# Recognizing an arginine-rich face of an HxlR-type protein

A surface crowded with arginines poses a problem of balance. A binder must offer partners to charged groups that are already comfortable in water, while covering the nonpolar patches between them. The target here, a bacterial HxlR-type helix-turn-helix protein, presents such a surface, and the binder is a 75-residue miniprotein. All structures and binding changes described here are computational predictions, not experimental observations.

Target sequence: MAKVRHSRIECNPGCAVEAAISLIDGKWKCVVLFHLLGGTMRFNEIRRQVPGVTQRMLTNQLRELEEDGLVERKVYAQVPPKVEYSLSPLGRSIGPILMALKEWGDANISRFGKPVTVAAPAPAAEAPIPMIRAL

Starting binder sequence: SLLAILIDQFEDSVQILYQLDNARDNYRRARGGEERERRRRELEEYQRIAEADKPHMIITFILVVILTIIKLLNQ

The site spans the target's helical residues from F43 to E67, strands bearing R73, V75, V83 and Y85, and a loop containing P80 and P81. The binder meets it with two helices. Each variant is made from the best design so far and compared with it.

## The target's strands and adjoining helix

The first variant, Q to E at position 19 with Y to W at position 46, is predicted to impair binding. Binder E19 keeps the hydrogen bond to target Y85 and gains a salt bridge to R73. However, W46 lacks the tyrosine's hydrogen bond to that arginine, and binder E42 loses its bridge to it. The new ion pair may simply displace existing ones.

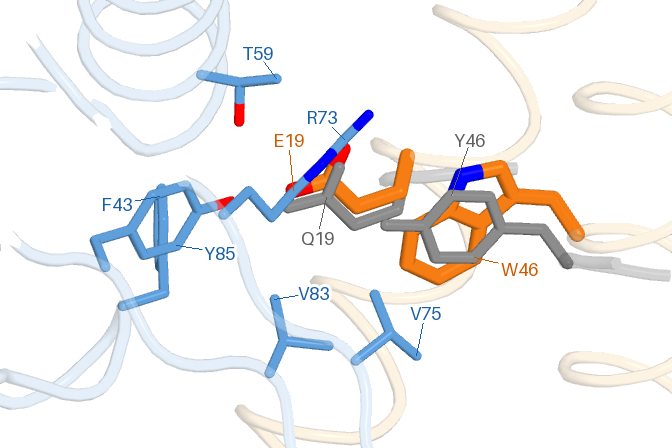
Q to E at position 19 and Y to W at position 46 near target R73, V75 and Y85, with old side chains gray, new ones orange and target residues blue. The close-ups each come from a single predicted structure, whose polar contacts are dashed; the text counts only contacts that most of the models share.

Combining V to D at position 14 with D to E at position 21 also ranks worse. Position 14 only grazes target Q55 in either form. Binder D21 pairs with target R56, whereas the longer E21 finds no stable partner, suggesting that reach matters as well as charge.

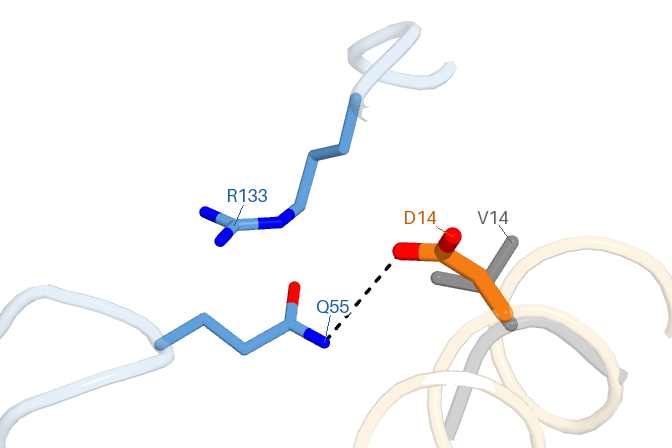
V to D at position 14 beside target Q55, with the old binder overlaid on the new pose.

Q to L at position 15, together with E to G at position 42, is expected to reduce affinity sharply. Binder Q15 rests against target F43 and V83, and binder E42 bridges to R63 and R73. Glycine removes that charge and may loosen the second helix, but the variant cannot be placed reliably, so the cause is uncertain.

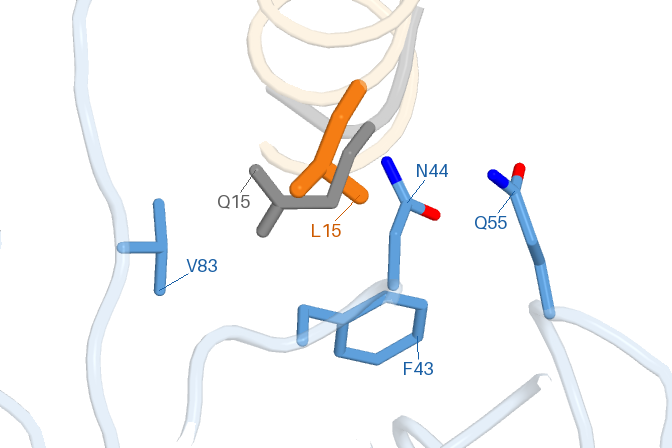
Q to L at position 15 among target F43, N44, Q55 and V83.

A variant with D to E at position 8, Q to Y at position 19 and D to E at position 25 underperforms in silico. Binder Y19 lies against target R73 and V83 and still bonds to Y85, but binder E42 again loses R73, possibly through crowding. Binder E8 keeps the bridge to target R48 but not to R42. Position 25 has no lasting contact in either form.

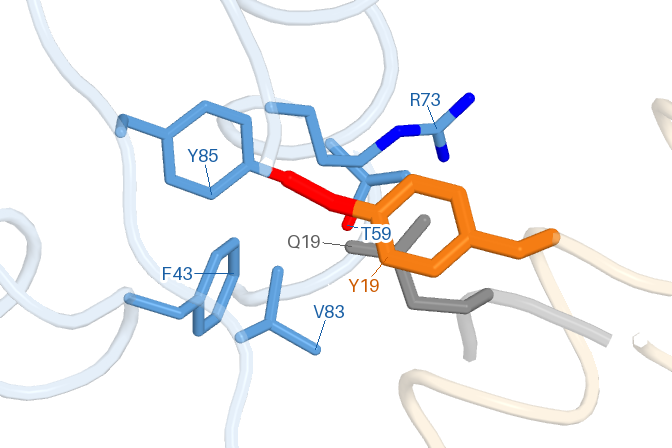
Q to Y at position 19 near target R73, V83 and Y85.

Q to M at position 9, E to F at position 11 and Q to E at position 19 are together predicted to diminish binding. They alter the binder's contact with target P80, its carboxylate facing R47 and R48, and its partner for Y85. No dependable pose emerges to show which matters.

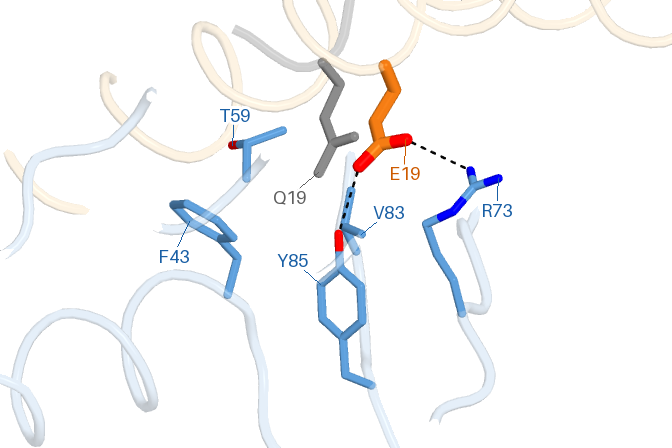
Q to E at position 19 with target F43, R73, V83 and Y85.

## The N44 region and the proline loop

D to Y at position 12, V to I at position 14 and I to Y at position 49 give a variant that ranks far worse. Binder D12 pairs with target R42 and hydrogen-bonds to N44, while I49 fits against A77 and P81. Aromatic rings may be too bulky here, though the variant's placement is unresolved.

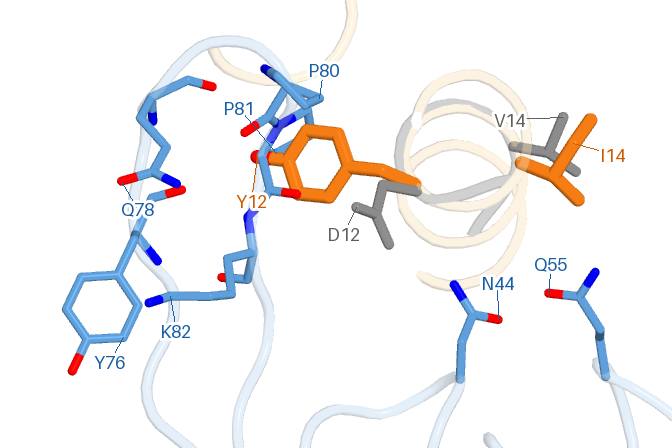
D to Y at position 12 and V to I at position 14 near target N44, Q55 and P80, overlaid on the earlier pose.

E to K at position 11 with D to M at position 12 is predicted to impair binding severely. Carboxylates facing target R42, R47 and R48 give way to a cation and a nonpolar chain. Repulsion and the loss of a polar partner for target N44 are plausible causes, without a trustworthy pose to confirm them.

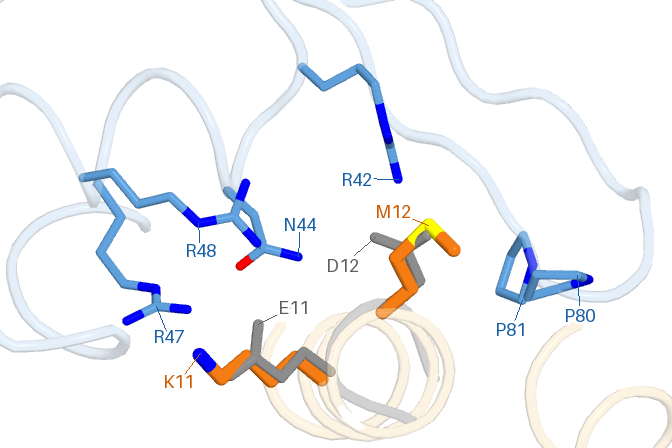
E to K at position 11 and D to M at position 12 near target R42, N44, R47 and R48, overlaid on the earlier pose.

The set of I to E at position 16, D to V at position 21 and D to I at position 25 underperforms badly in silico. It puts charge where binder I16 covers target P81 and removes the acid paired with target R56. Either mismatch could contribute, but the modelled complex is too uncertain to tell.

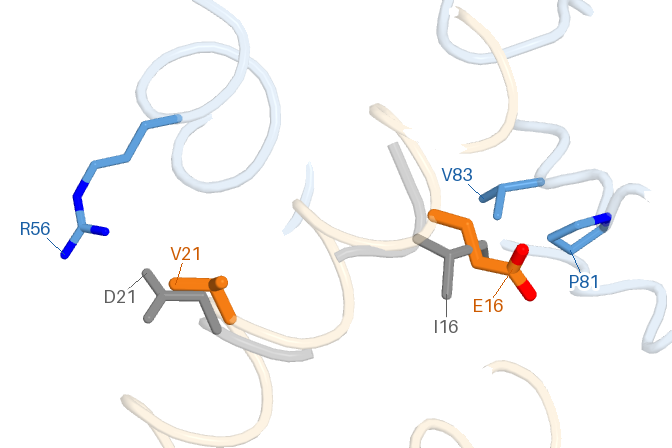
I to E at position 16 and D to V at position 21 with target R56, P81 and V83, overlaid on the earlier pose.

With D to S at position 8, Y to H at position 46 and I to L at position 49, affinity is expected to fall steeply. Serine cannot reproduce the salt bridges to target R42 and R48. The other replacements reshape the second helix's contact with target R73, V75, A77 and P81. The variant has no well-defined pose.

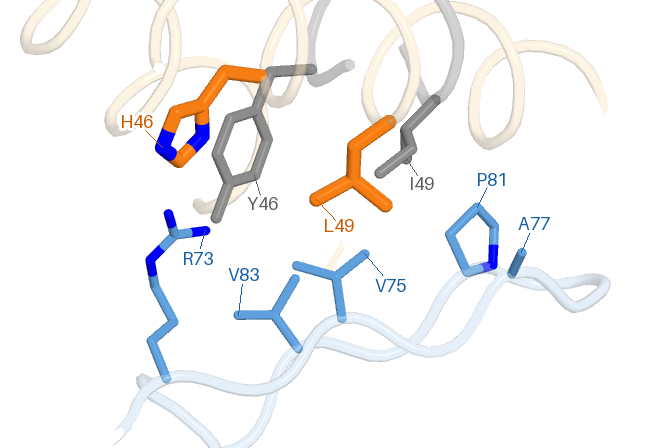
Y to H at position 46 and I to L at position 49 near target R73, V75, A77 and P81.

D to L at position 12 plus Q to F at position 15 ranks much worse, again without a reliable placement. Neither new side chain can hydrogen-bond, so the lost bond to target N44 and added bulk near F43 are both suspects. The starting sequence remains the best design so far.

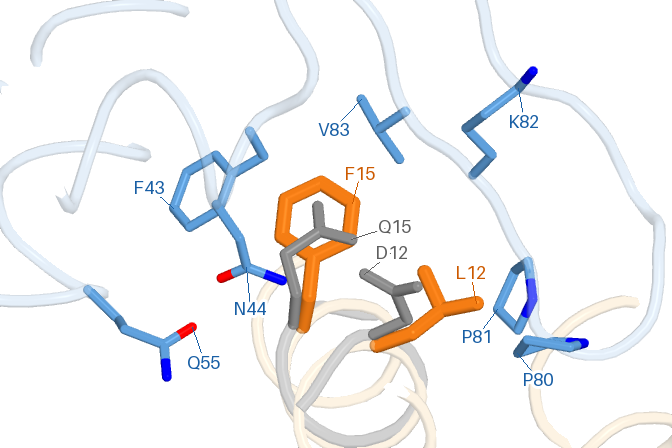
D to L at position 12 and Q to F at position 15 near target F43, N44 and V83, overlaid on the earlier pose.

## The helical face around R63

A to Y at position 4 with N to Y at position 22 is predicted to boost binding greatly. Binder N22 touches target T59 and R63 and hydrogen-bonds to N60. Y22 lays its ring against these residues and extends its hydroxyl to target E67, while binder E11 gains a backbone hydrogen bond with N44. Position 4 makes no persistent contact, so Y22 is the likelier contributor. Both replacements are carried forward.

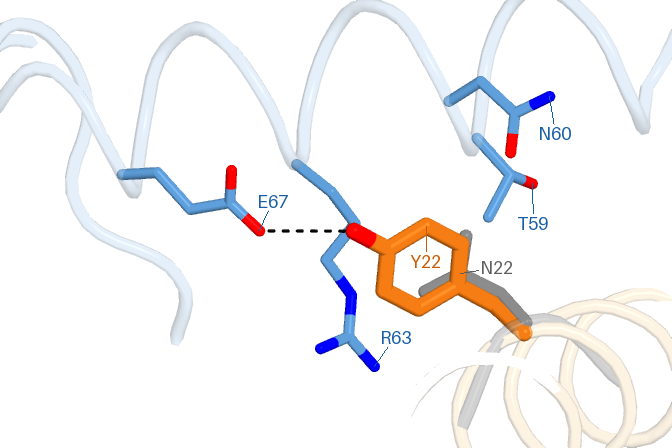
N to Y at position 22 with target T59, N60, R63 and E67.

E to M at position 11 and R to L at position 31 leave predicted binding essentially unchanged. Binder M11 keeps the backbone bond with target N44 but gives up the bridges to R47 and R48, and loop position 31 stays away from the interface. Those bridges may be worth little, as is common for ion pairs exposed to water. Neither replacement is kept.

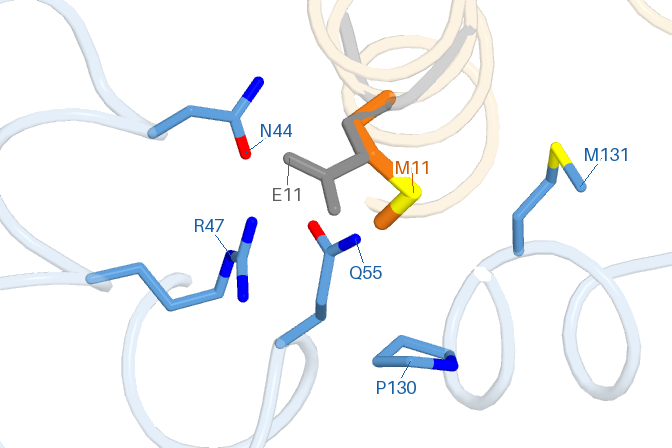
E to M at position 11 near target N44, R47 and Q55, with the old binder overlaid on the new pose.

Q to H at position 9, Q to M at position 19 and Y to N at position 22 are expected to reduce affinity. Binder H9 adds a hydrogen bond to target R42, but M19 trades bonds to R63 and Y85 for nonpolar contact with the strands. Binder N22 only brushes R63, and the whole pose shifts. The new contacts apparently do not repay the losses.

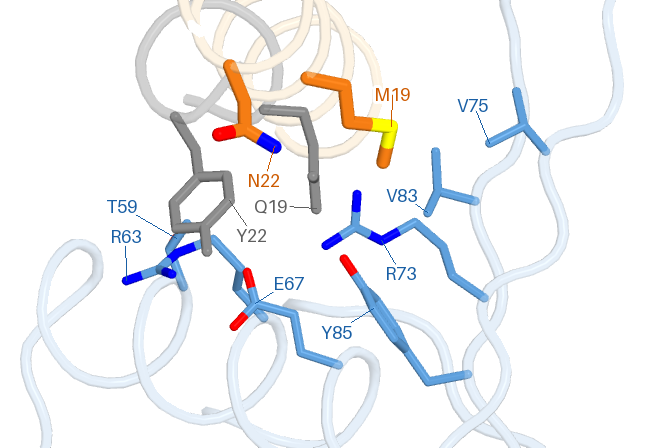
Q to M at position 19 and Y to N at position 22 with target R63, E67, V83 and Y85.

D to E at position 8 alongside Y to F at position 22 ranks worse. Binder F22 still lies against target R63, but loses T59 and N60 and has no hydroxyl for E67. Binder E8 holds target R42 but releases R48. The result suggests a role for the hydroxyl without isolating it.

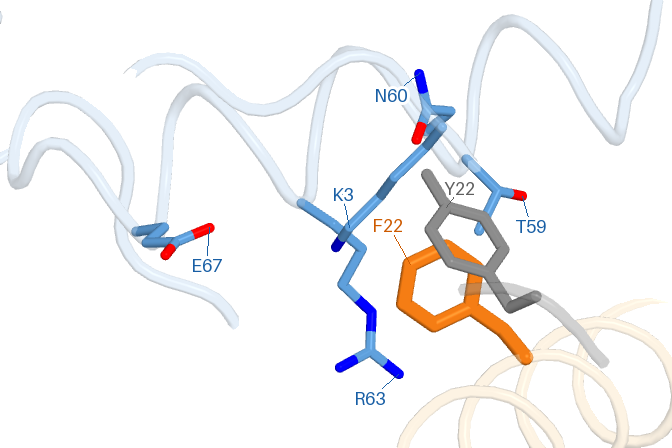
Y to F at position 22 near target T59, N60, R63 and E67.

Combining E to R at position 11, Y to A at position 18 and Y to E at position 22 is predicted to diminish binding drastically. The binder loses the rings covering target Q55, R56 and R63, and gains a cation near R47 and R48. These are reasonable explanations, but no credible pose is available to test them.

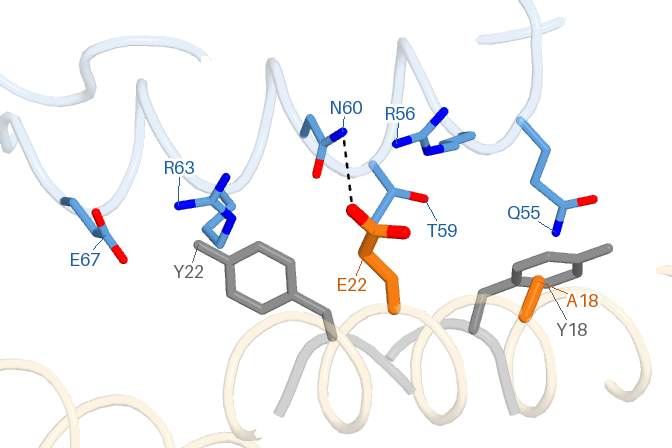
Y to A at position 18 and Y to E at position 22 with target Q55, R56, R63 and E67.

E to L at position 11 with Y to W at position 22 underperforms in silico. Binder L11 contacts target Q55 in place of N44, R47 and R48. Binder W22 rests on target R63 and E67 without the hydrogen bond, so a larger ring appears not to substitute for a well-placed donor.

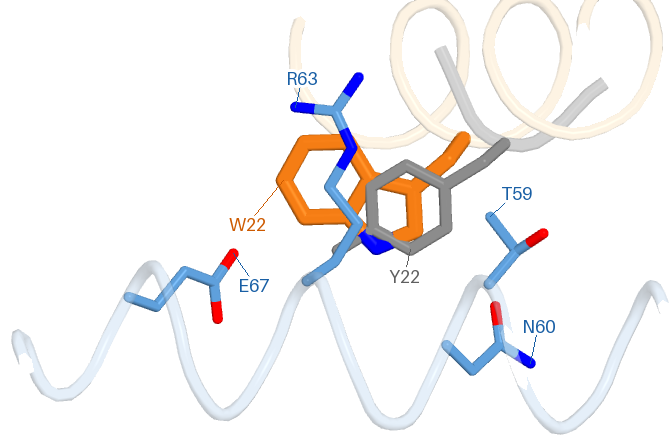
Y to W at position 22 beside target T59, N60, R63 and E67.

## The first helix between N44 and Q55

D to S at position 12, V to T at position 14 and I to M at position 16 are predicted to improve binding. Binder S12 gives up the salt bridge but hydrogen-bonds to target R42 and N44 and touches P80. T14 adds a hydroxyl that bonds to target Q55, and M16 reaches V75 as well as P81. Binder D8 gains bonds to N44, while E11 loses its bond there and its salt bridges. A closer fit may outweigh the lost ion pairs, though no single replacement can be credited. All three are carried forward.

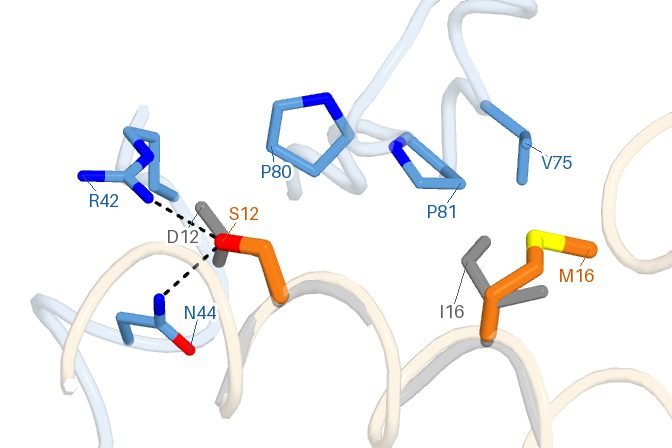
D to S at position 12 and I to M at position 16 with target R42, N44, V75 and P81, with the old binder overlaid on the new pose.

T to G at position 14 with K to R at position 71 ranks worse. Binder G14 loses the hydrogen bond to target Q55, and position 71 has no stable contact in either form. Farther along, binder Y22 loses its bond to target E67, and binder Q19 and E42 lose theirs to R63. Glycine's flexibility may unsettle the first helix.

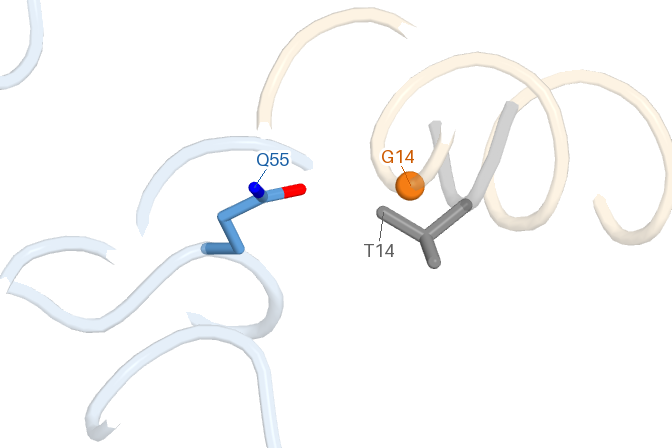
T to G at position 14 beside target Q55.

## What the site asks of a binder

The best design overall carries Y4, S12, T14, M16 and Y22. It ranks far better than the start, and its interface is modelled with confidence.

Final binder sequence: SLLYILIDQFESSTQMLYQLDYARDNYRRARGGEERERRRRELEEYQRIAEADKPHMIITFILVVILTIIKLLNQ

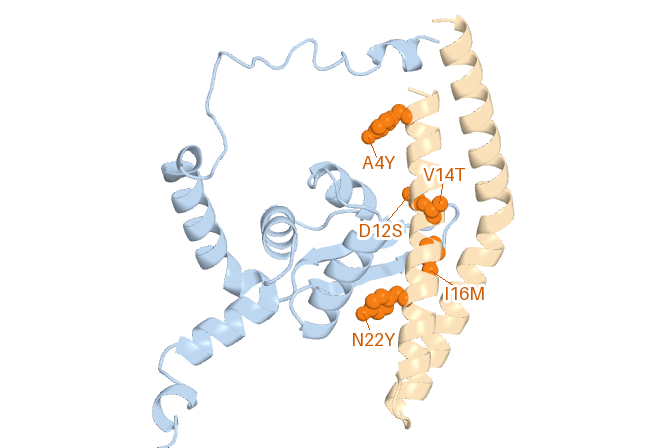
The final complex, with the target pale blue, the binder pale orange and side chains that differ from the start as orange spheres.

Because the replacements come in groups, these preferences are inferences. The predictions favor tyrosine at binder position 22, with its ring against target R63 and its hydroxyl at E67. They favor small polar side chains at 12, facing target R42 and N44, and at 14, facing Q55. Nonpolar chains at 16 and 49 suit the target's P81 and its neighbors. Binder Q15, Y18, Q19 and Y46 persist, each combining surface contact with polar character.

Charge is favored selectively. Binder D8, paired with target R42 and R48, and binder E42, paired with R63 and R73, are worth keeping, whereas the salt bridges of E11 appear dispensable. The predictions argue against bulky side chains at 12, cations at 11, an acid at 16, glycine at 14 or 42, and replacements at 19 that disturb the polar network around target R63, R73 and Y85.